# Reading a nanobody interface on thioredoxin, one step at a time

The target is bacterial thioredoxin, a small redox protein. The binder is a nanobody, a single antibody domain that grips with three loops, CDR1, CDR2 and CDR3. All structures and outcomes here are computed, not measured: a model's view of the interface stands in for binding, and whether any design really binds is unknown.

Target sequence: MTAPIEVDGKTFEKAILQSDKPVMLDFWAPWCGPCKIVAPILDDLATQYSGKVTIAKINTDENSDLAMKYGIQGIPTMIFIKQGQEVDRVVGAGTATTYTSKIESMLENAS

Starting design: QVQLQESGGGLVQAGGSLRLSCAASGNISSKKAMGWYRQAPGKEREFVAAIGGGGYTRYADSVKGRFTISRDNAKNTVYLQMNSLKPEDTAVYYCASGFGEYWGQGTQVTVSS

This is the structural model for those sequences.
């Protein structure tokens, strides 16, 4: 029922940096084959972690300066954020197990 | 539909300079990042520098202070000014659009000691 939220430079601060929940942020682009492969995994995670973790996507074709501020050098790249700070990342297409492991680590340390 | 063509590579002595150019044929959105990557023999391709649609620049730590990326949107061209070159900079340098959407053929840079 819940889908990843789409963010851009206008919404990034409120949706990501000021989030009261941990965030998994997907840097992607429409031309990127591996990004399309992981997209269903993000859809599942958005449902699985609804209310606990924000799953978000940002299109690098439209937001390249923001992607570069996060040191994106290739896509997809997933960045894991707590309290507005990057705490981990996965470069390249990962597995559902890799993503859930990173998410659970974020939730384990949330007190 | 987009082709990227690098130029400006060659052989240079350590401490020297080279300027690479990357000309794009076709339409590349000015919002997309453009970048330079390099690959030395037996190593994986690595990031060198990028410039975003708004002009934000980023450099690999190994080249900061020595390399400068710039872009001329009117000419659809991206430049990499490489100063204080070291033998470790020897590689094939590739221009890329976006974060890997289109790639040039590469230009060899060789820095002799």
């Amino acid at each position: 029922m819940t889908a990843p939220i789409e963010v851009d430079g206008k919404t990034f601060e409120k949706a990501i940096l000021q989030s009261d929940k941990p965030v998994m942020l997907d840097f992607w682009a429409p031309w990127c084959g591996p990004c399309k492969i992981v997209a269903p995994i993000l859809d599942d995670l958005a449902t699985q972690y609804s209310g606990k973790v924000t799953i978000a996507k940002i299109n690098t074709d439209e937001n390249s300066d923001l992607a570069m501020k996060y040191g994106i050098q290739g896509i997809p790249t997933m960045i894991f954020i707590k309290q507005g700070q990057e705490v981990d990342r996965v470069v390249g297409a990962g597995t559902a197990t890799t993503y859930t492991s990173k998410i659970e680590s974020m939730l384990e340390n949330a007190s | 539909q987009v082709q990227l063509q690098e130029s400006g590579g060659g052989l240079v002595q350590a401490g020297g300079s080279l300027r690479l150019s990357c000309a794009a044929s076709g339409n590349i959105s000015s919002k997309k990042a453009m970048g330079w990557y390099r690959q030395a023999p037996g190593k994986e391709r690595e990031f060198v520098a990028a410039i975003g649609g708004g002009g934000y620049t980023r450099y690999a730590d190994s080249v900061k202070g020595r390399f400068t990326i710039s872009r001329d949107n009117a000419k659809n061209t991206v430049y990499l000014q490489m100063n204080s070159l070291k033998p470790e900079d020897t590689a094939v340098y590739y221009c890329a659009s976006g974060f890997g959407e289109y790639w040039g053929q590469g230009t060899q840079v060789t820095v002799s000691s």

Residues are counted sequentially along each chain, not by an antibody numbering scheme.

The starting design sits on target loops and a short helix around Asp61, Ser64, Asp65 and Met68. In CDR1, binder Lys31 and Lys32 form salt bridges with target Glu62 and Asp61. In CDR2, the backbones of Gly53 and Gly54 hydrogen-bond to the Ser64–Asp65 stretch, while Ala50, Tyr56 and Arg58 rest on or near Met68. In CDR3, Phe99 covers a patch made of Thr60, Ala67, Met68, Ile72 and Gln73, and Glu101 lies against Trp31, uncomfortably close to the like-charged Asp61. Framework residues Tyr37 and Phe47 touch Gln73.

Each step tests substitutions on the template, the best design so far. A variant replaces the template only if it is predicted to bind better.

## 1. I51L, G52W and G54P

Q: True or false: I51L, G52W and G54P, all in CDR2, together make the nanobody a weaker binder of thioredoxin.

A: True, it is predicted to become much weaker, so the template stays. In the template, Ile51 and Gly52 only graze the target, and Gly54 gives a backbone hydrogen bond to Asp65. The variant has no reliable modelled placement, so its contacts can't be compared. Proline has no backbone N–H to offer, and tryptophan is far bulkier than glycine; either could plausibly hurt.

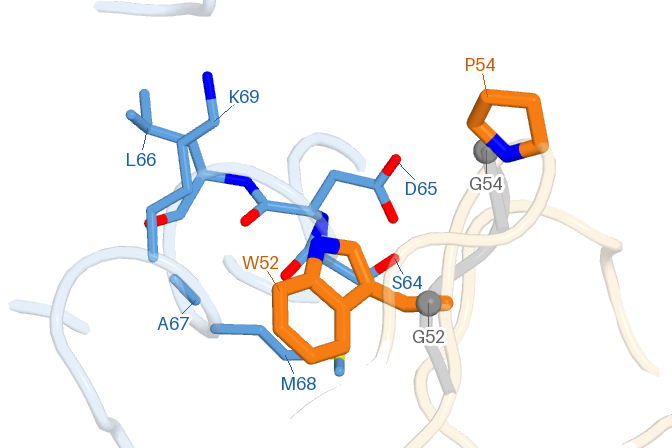
G52W and G54P near target Ser64, Asp65 and Met68, with the variant laid onto the earlier pose; old side chains are gray, new ones orange and target residues blue. Each close-up shows one of several predicted models, with close polar atoms joined by dashes; a bond that most other predictions lack is treated as absent in the text.

## 2. K31H and E101I

Q: What's the likely effect of K31H in CDR1 combined with E101I in CDR3?

A: Likely a large loss in predicted binding; the template is unchanged. His31 keeps the backbone hydrogen bond to target Ser64 but loses the salt bridge with Glu62. Ile101 still lies on Trp31 and adds contact with Cys32 and Ile75, while removing a negative charge near Asp61. One loss and several gains don't explain so large a drop.

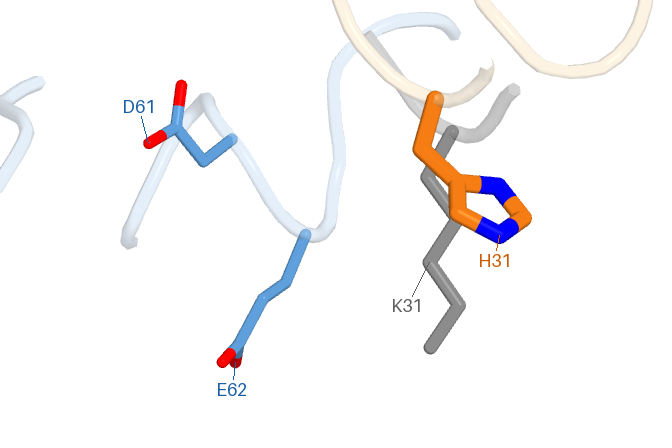
K31H beside target Asp61 and Glu62.

## 3. G54K, Y56S and R58D

Q: Do G54K, Y56S and R58D, all in CDR2, disrupt the binder's association with the target?

A: No, association is predicted to be promoted, and all three enter the template. Lys54 keeps the backbone hydrogen bond to target Asp65 and now rests against that residue too. Ser56 gives up Tyr56's contact with Lys69 but gains hydrogen bonds to Asp65 through both backbone and side chain. Asp58 touches Met68 and Gly71 less than Arg58 did, and neighboring Gly55 gains a backbone hydrogen bond to Asp65. A positive lysine near a negative aspartate probably helps, though the three changes aren't separated.

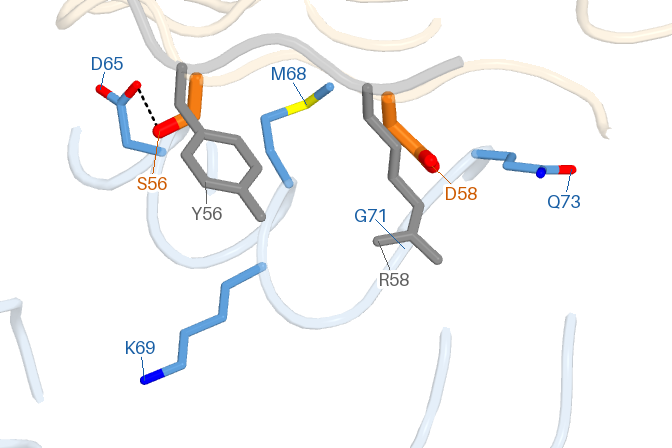
Y56S and R58D near target Asp65, Met68, Lys69 and Gly71.

## 4. A33G and D58R

Q: True or false: A33G in CDR1 with D58R in CDR2 makes the nanobody a weaker binder.

A: True, it is predicted to become weaker, so Ala33 and Asp58 stay. Residue 33 brushes target Ser64 either way. Arg58, the starting design's residue, presses on Gly71 more firmly than Asp58 does. The contacts therefore don't account for the loss.

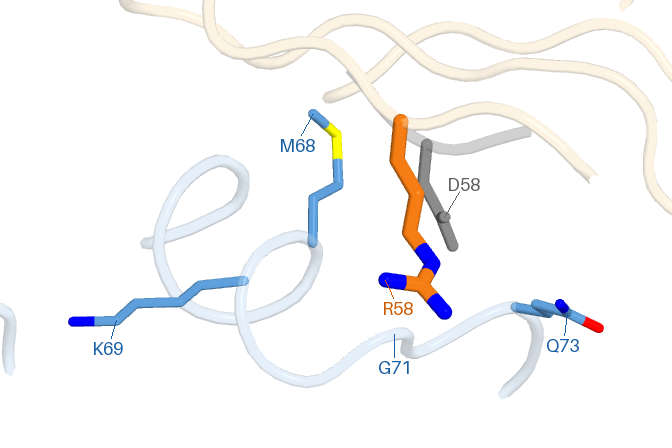
D58R near target Met68, Lys69, Gly71 and Gln73.

## 5. A33G and G98F

Q: What's the likely effect of A33G in CDR1 and G98F in CDR3?

A: Likely a large loss in predicted binding; neither is kept. Phe98 lands on Thr60, Ser64, Ala67, Met68 and Ile72, much of the patch that Phe99 covers in the template. The whole binder shifts. Gly33 gains a backbone hydrogen bond to Ser64, and Tyr37 and Phe47 reach Met68, but Lys31 loses both its links to Glu62 and Ser64, and Lys32 loses some contact with Asp61. A bulky ring in place of glycine probably forces the move.

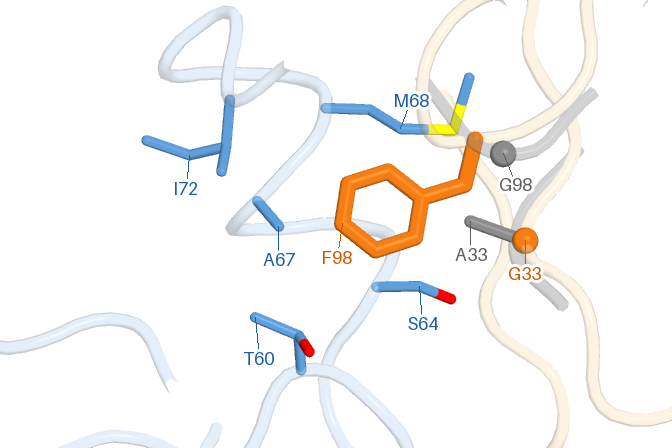
G98F and A33G near target Thr60, Ser64, Ala67, Met68 and Ile72, with the old binder laid onto the new pose.

## 6. G55F and F99Q

Q: Does pairing G55F in CDR2 with F99Q in CDR3 disrupt the binder's association with the target?

A: Yes, association is predicted to be strongly disrupted, and the template holds. Gly55 gives a backbone hydrogen bond to Asp65, and Phe99 fills the patch around Ala67, Met68 and Ile72. The variant can't be placed reliably, so its contacts are unknown. Swapping an aromatic ring for a polar side chain on a largely greasy patch is a likely cost.

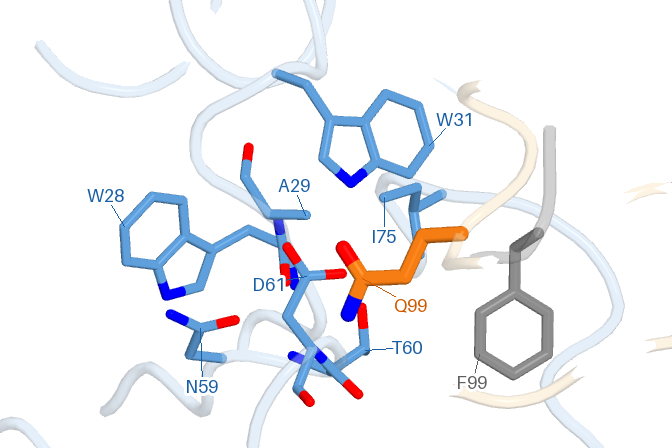
F99Q near target Trp31, Thr60, Asp61 and Ile75, with the variant laid onto the earlier pose.

## 7. K32N, D58Q and E101V

Q: True or false: K32N in CDR1, D58Q in CDR2 and E101V in CDR3 together make the nanobody a weaker binder.

A: True, much weaker by prediction; the template stays. Asn32 trades the salt bridge with target Asp61 for a hydrogen bond. Gln58 gains contact with Met68 and Gly71, and its side chain hydrogen-bonds to the backbone of Ile72. Val101 touches Trp31, Cys32 and Ile75, and Phe99 gains contacts, while Ser56 drops Met68. The lost charge pairing may matter most, but the trio can't prove it.

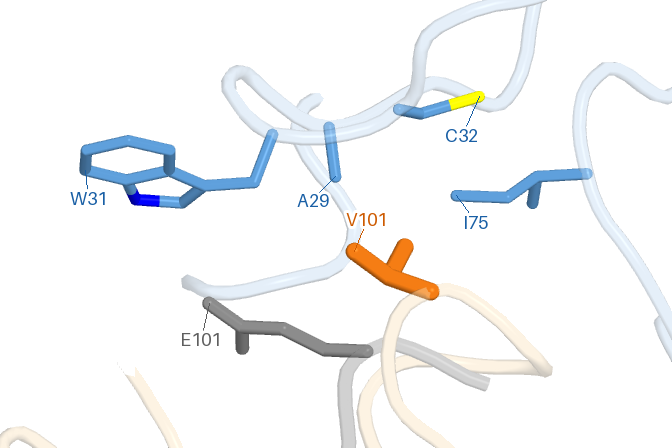
E101V near target Trp31, Cys32 and Ile75.

## 8. A50L, G53R and T57I

Q: What's the likely effect of A50L, G53R and T57I, all in CDR2?

A: Likely a large loss in predicted binding, so none is adopted. Leu50 still sits on Met68, and Ile57 only grazes it, as Thr57 did. Arg53 keeps the backbone hydrogen bonds to Ser64 and Asp65 and reaches the backbone of Glu62. Yet Lys31 loses its salt bridge with Glu62 and its hydrogen bond to Ser64, and Lys32 loosens against Asp61. Added bulk in CDR2 may displace CDR1.

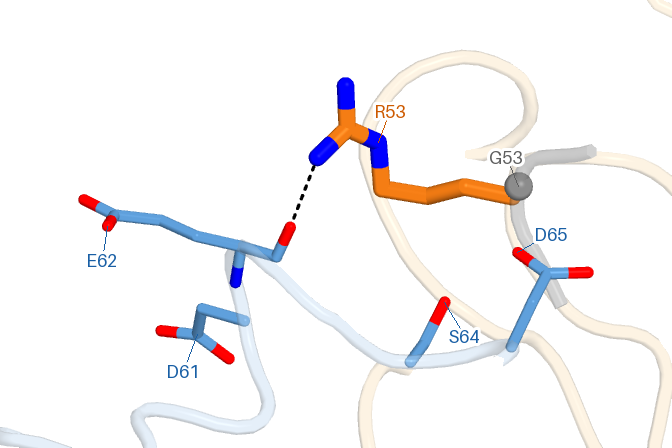
G53R near target Asp61, Glu62, Ser64 and Asp65.

## 9. K32R and D58K

Q: Do K32R in CDR1 and D58K in CDR2 disrupt the binder's association with the target?

A: Yes, association is predicted to be strongly disrupted, and the template remains. Arg32 preserves the contact and salt bridge with target Asp61. Lys58 merely brushes Met68 and Lys69, and Ser56 loses Met68. Placing a positive side chain near the target's own Lys69 is a possible cost.

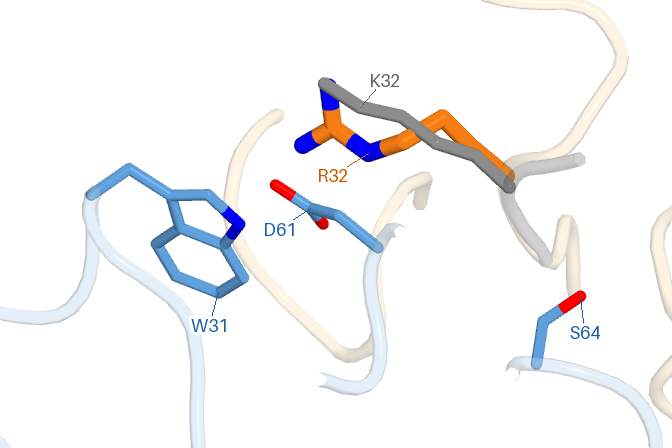
K32R near target Trp31, Asp61 and Ser64.

## 10. G53T and D58N

Q: True or false: G53T and D58N, both in CDR2, make the nanobody a weaker binder.

A: False; it is predicted to become a stronger binder, and both join the template. Asn58 settles on Met68 and Gly71, and its side chain hydrogen-bonds to the backbone of Gly71 and Ile72. Thr53 bonds to Ser64 through backbone and side chain but gives up Asp65. Lys31 loses its links to Glu62 and Ser64, and Gly55 its bond to Asp65, so the gain comes despite real losses. A neutral, polar Asn58 plausibly suits exposed backbone, though Gln58 made a similar bond in a losing combination.

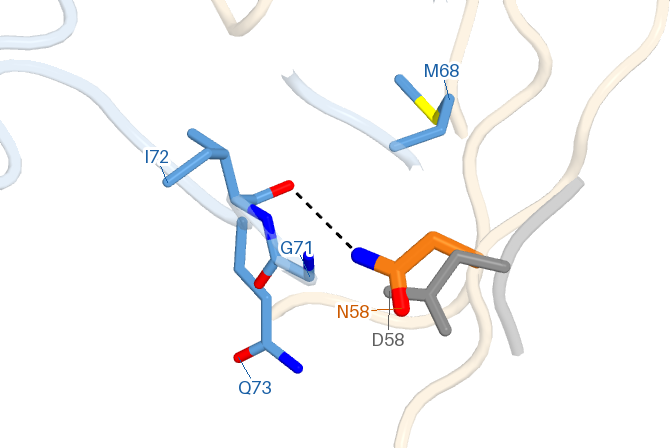
D58N near target Met68, Gly71, Ile72 and Gln73.

## 11. T57M and G98L

Q: What's the likely effect of T57M in CDR2 and G98L in CDR3?

A: Likely a large loss in predicted binding; the template is untouched. Met57 grazes Met68 just as Thr57 does. Leu98 now covers Ser64 and Met68, while Phe99 leaves Met68 for Trp31. Tyr37 loses its hydrogen bond to the backbone of Gln73, and Lys32 some contact with Asp61. New bonds from Thr53 to Asp65 and Glu101 to Trp31 don't compensate. Leucine's bulk probably crowds Phe99.

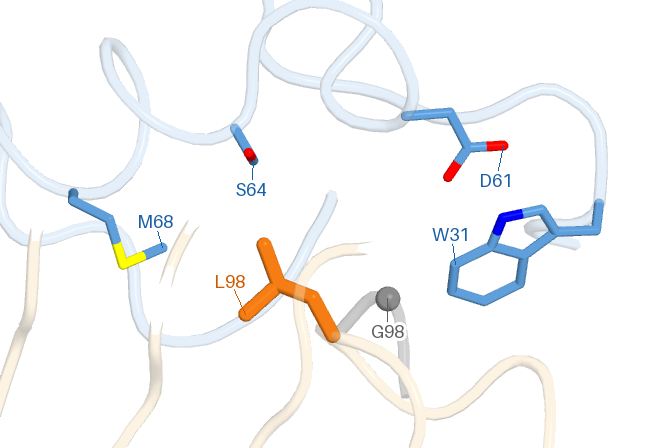
G98L near target Trp31, Asp61, Ser64 and Met68.

## 12. I51L, T53F and G100A

Q: Do I51L and T53F in CDR2, with G100A in CDR3, disrupt the binder's association with the target?

A: Yes, association is predicted to be strongly disrupted, so Thr53 stays in the template. Its backbone and side chain both hydrogen-bond to Ser64, whereas Ile51 and Gly100 barely meet the target. No dependable pose emerges for the variant. Phenylalanine's side chain can't replace threonine's hydrogen bond, one possible reason among three changes.

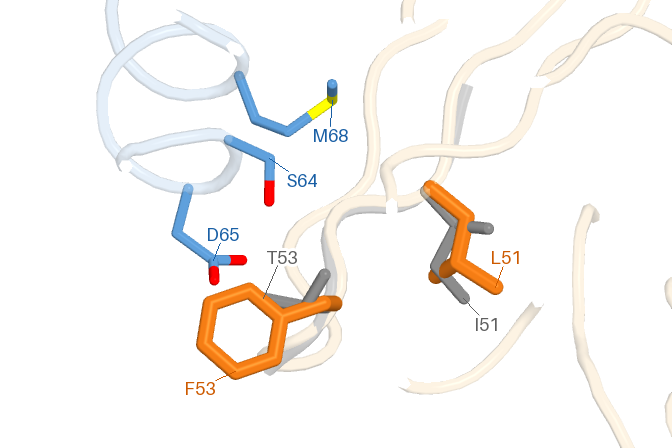
T53F and I51L near target Ser64, Asp65 and Met68, with the variant laid onto the earlier pose.

## 13. T53H and E101Q

Q: True or false: T53H in CDR2 with E101Q in CDR3 makes the nanobody a weaker binder.

A: False; it is predicted to become stronger, and both changes enter the template. His53 swaps the side-chain bond to Ser64 for backbone hydrogen bonds to both Ser64 and Asp65. Backbone bonds also return from Lys31 to Ser64 and from Gly55 to Asp65. Gln101 stays on Trp31 without a negative charge near Asp61, a plausible help. Ile101 and Val101 also removed that charge, in losing combinations, so neutrality alone is no guarantee.

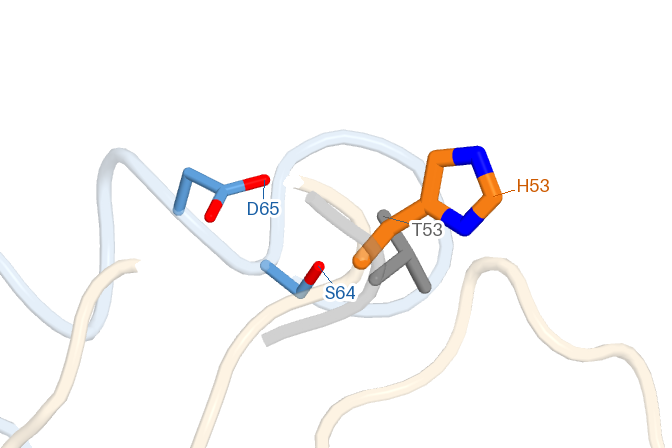
T53H near target Ser64 and Asp65.

## 14. A50R and F99M

Q: What's the likely effect of A50R in CDR2 and F99M in CDR3?

A: Likely a large loss in predicted binding; the template keeps Ala50 and Phe99. Ala50 rests on Met68, and Phe99 now spans Thr60, Ala67, Met68 and the Ile72–Ile75 loop. The variant has no trustworthy pose to compare. Methionine is greasy but lacks an aromatic ring, and arginine is much larger than alanine, so either might be at fault.

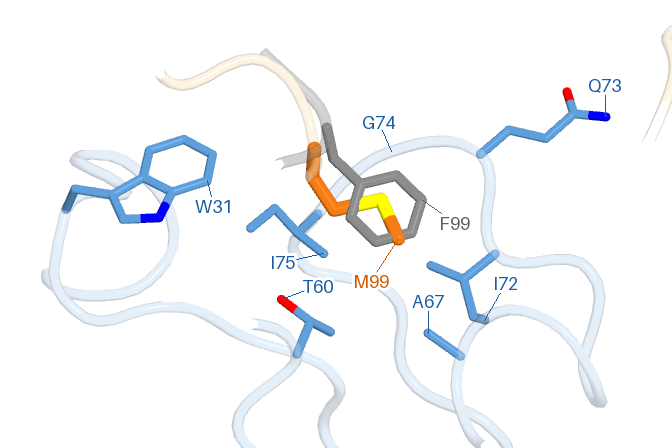
F99M near target Trp31, Thr60, Ala67, Ile72 and Ile75.

## 15. G52L, H53G and S56Y

Q: Do G52L, H53G and S56Y, all in CDR2, disrupt the binder's association with the target?

A: Yes, association is predicted to be strongly disrupted, and the template stands. His53 and Ser56 both hydrogen-bond within the Ser64–Asp65 stretch, and Gly52 lies close by. The variant can't be placed with confidence. Gly53 and Tyr56 restore starting residues, so the bulk of new Leu52 is a natural suspect, but not an isolated one.

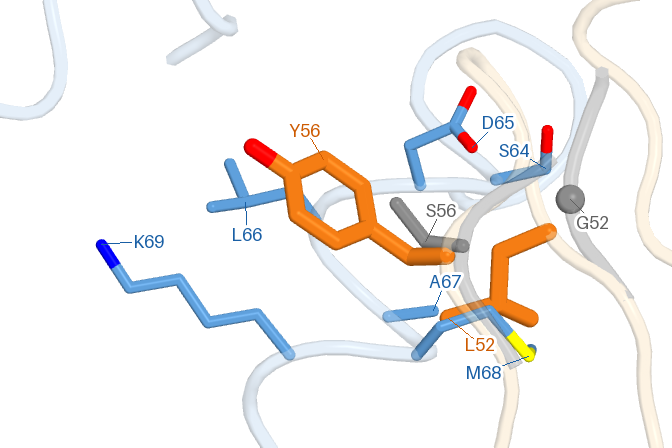
S56Y and G52L near target Ser64, Asp65, Met68 and Lys69, with the variant laid onto the earlier pose.

## 16. G55S and S56D

Q: True or false: G55S and S56D, neighbors in CDR2, make the nanobody a weaker binder.

A: True, it is predicted to become weaker, and the template is kept. Ser55 loses Gly55's backbone bond to Asp65, and Asp56 loses both of Ser56's, keeping only Met68. Lys54 gains a salt bridge with Asp65 and His53 a hydrogen bond to Ser64, but each gives up a backbone bond to Asp65, and Asn58 loses its bond to Gly71. Negative Asp56 near negative Asp65 is a likely problem.

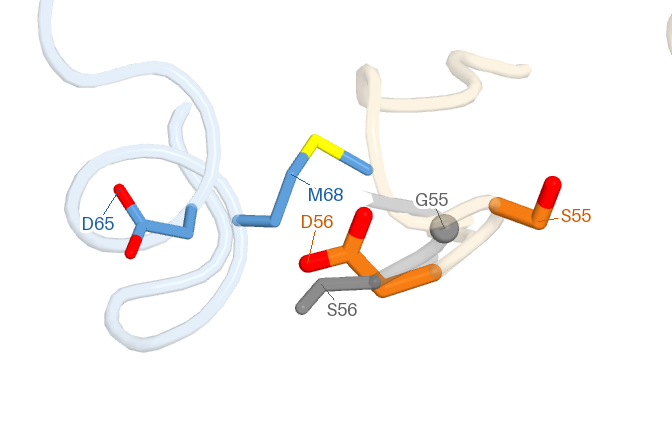
S56D and G55S near target Asp65 and Met68.

## The design that emerges

The best design is the template from step 13, carrying G53H, G54K, Y56S, R58N and E101Q relative to the start. It is predicted to bind far better than the starting design.

Final design: QVQLQESGGGLVQAGGSLRLSCAASGNISSKKAMGWYRQAPGKEREFVAAIGHKGSTNYADSVKGRFTISRDNAKNTVYLQMNSLKPEDTAVYYCASGFGQYWGQGTQVTVSS

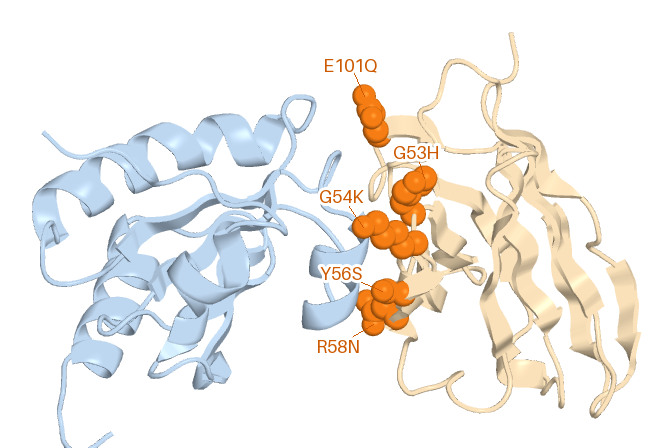
The whole final complex, with the target pale blue, the binder pale orange and the side chains that differ from the start shown as orange spheres.

## What this target wants from a binder

The predictions favor a CDR2 that follows the Ser64–Asp65 stretch closely. Small residues at 52 and 55 look safest, since every larger replacement sits in a losing combination. Position 53 accepts threonine or histidine in winning pairs, but not arginine or phenylalanine in the combinations tried. Lysine at 54 and serine at 56 suit acidic Asp65; aspartate at 56 appears unfavorable. At 58, neutral asparagine can reach the backbone of Gly71 and Ile72, and it has the best support of the residues tried.

In CDR3, keep aromatic Phe99 on the patch around Ala67, Met68 and Ile72, and leave Gly98 small beside it. Against Trp31, polar, uncharged Gln101 looks better than glutamate near Asp61, though it was tested only alongside T53H. In CDR1, Lys32 is worth keeping opposite Asp61; even arginine appears only in a losing pair. Lys31 is less clear, because one improvement arrives as its salt bridge disappears.

Avoid bulk where the loops run close to the target, and avoid negative charge facing Asp61 or Asp65. Most substitutions were tested together, so treat these as well-founded leads rather than proven rules.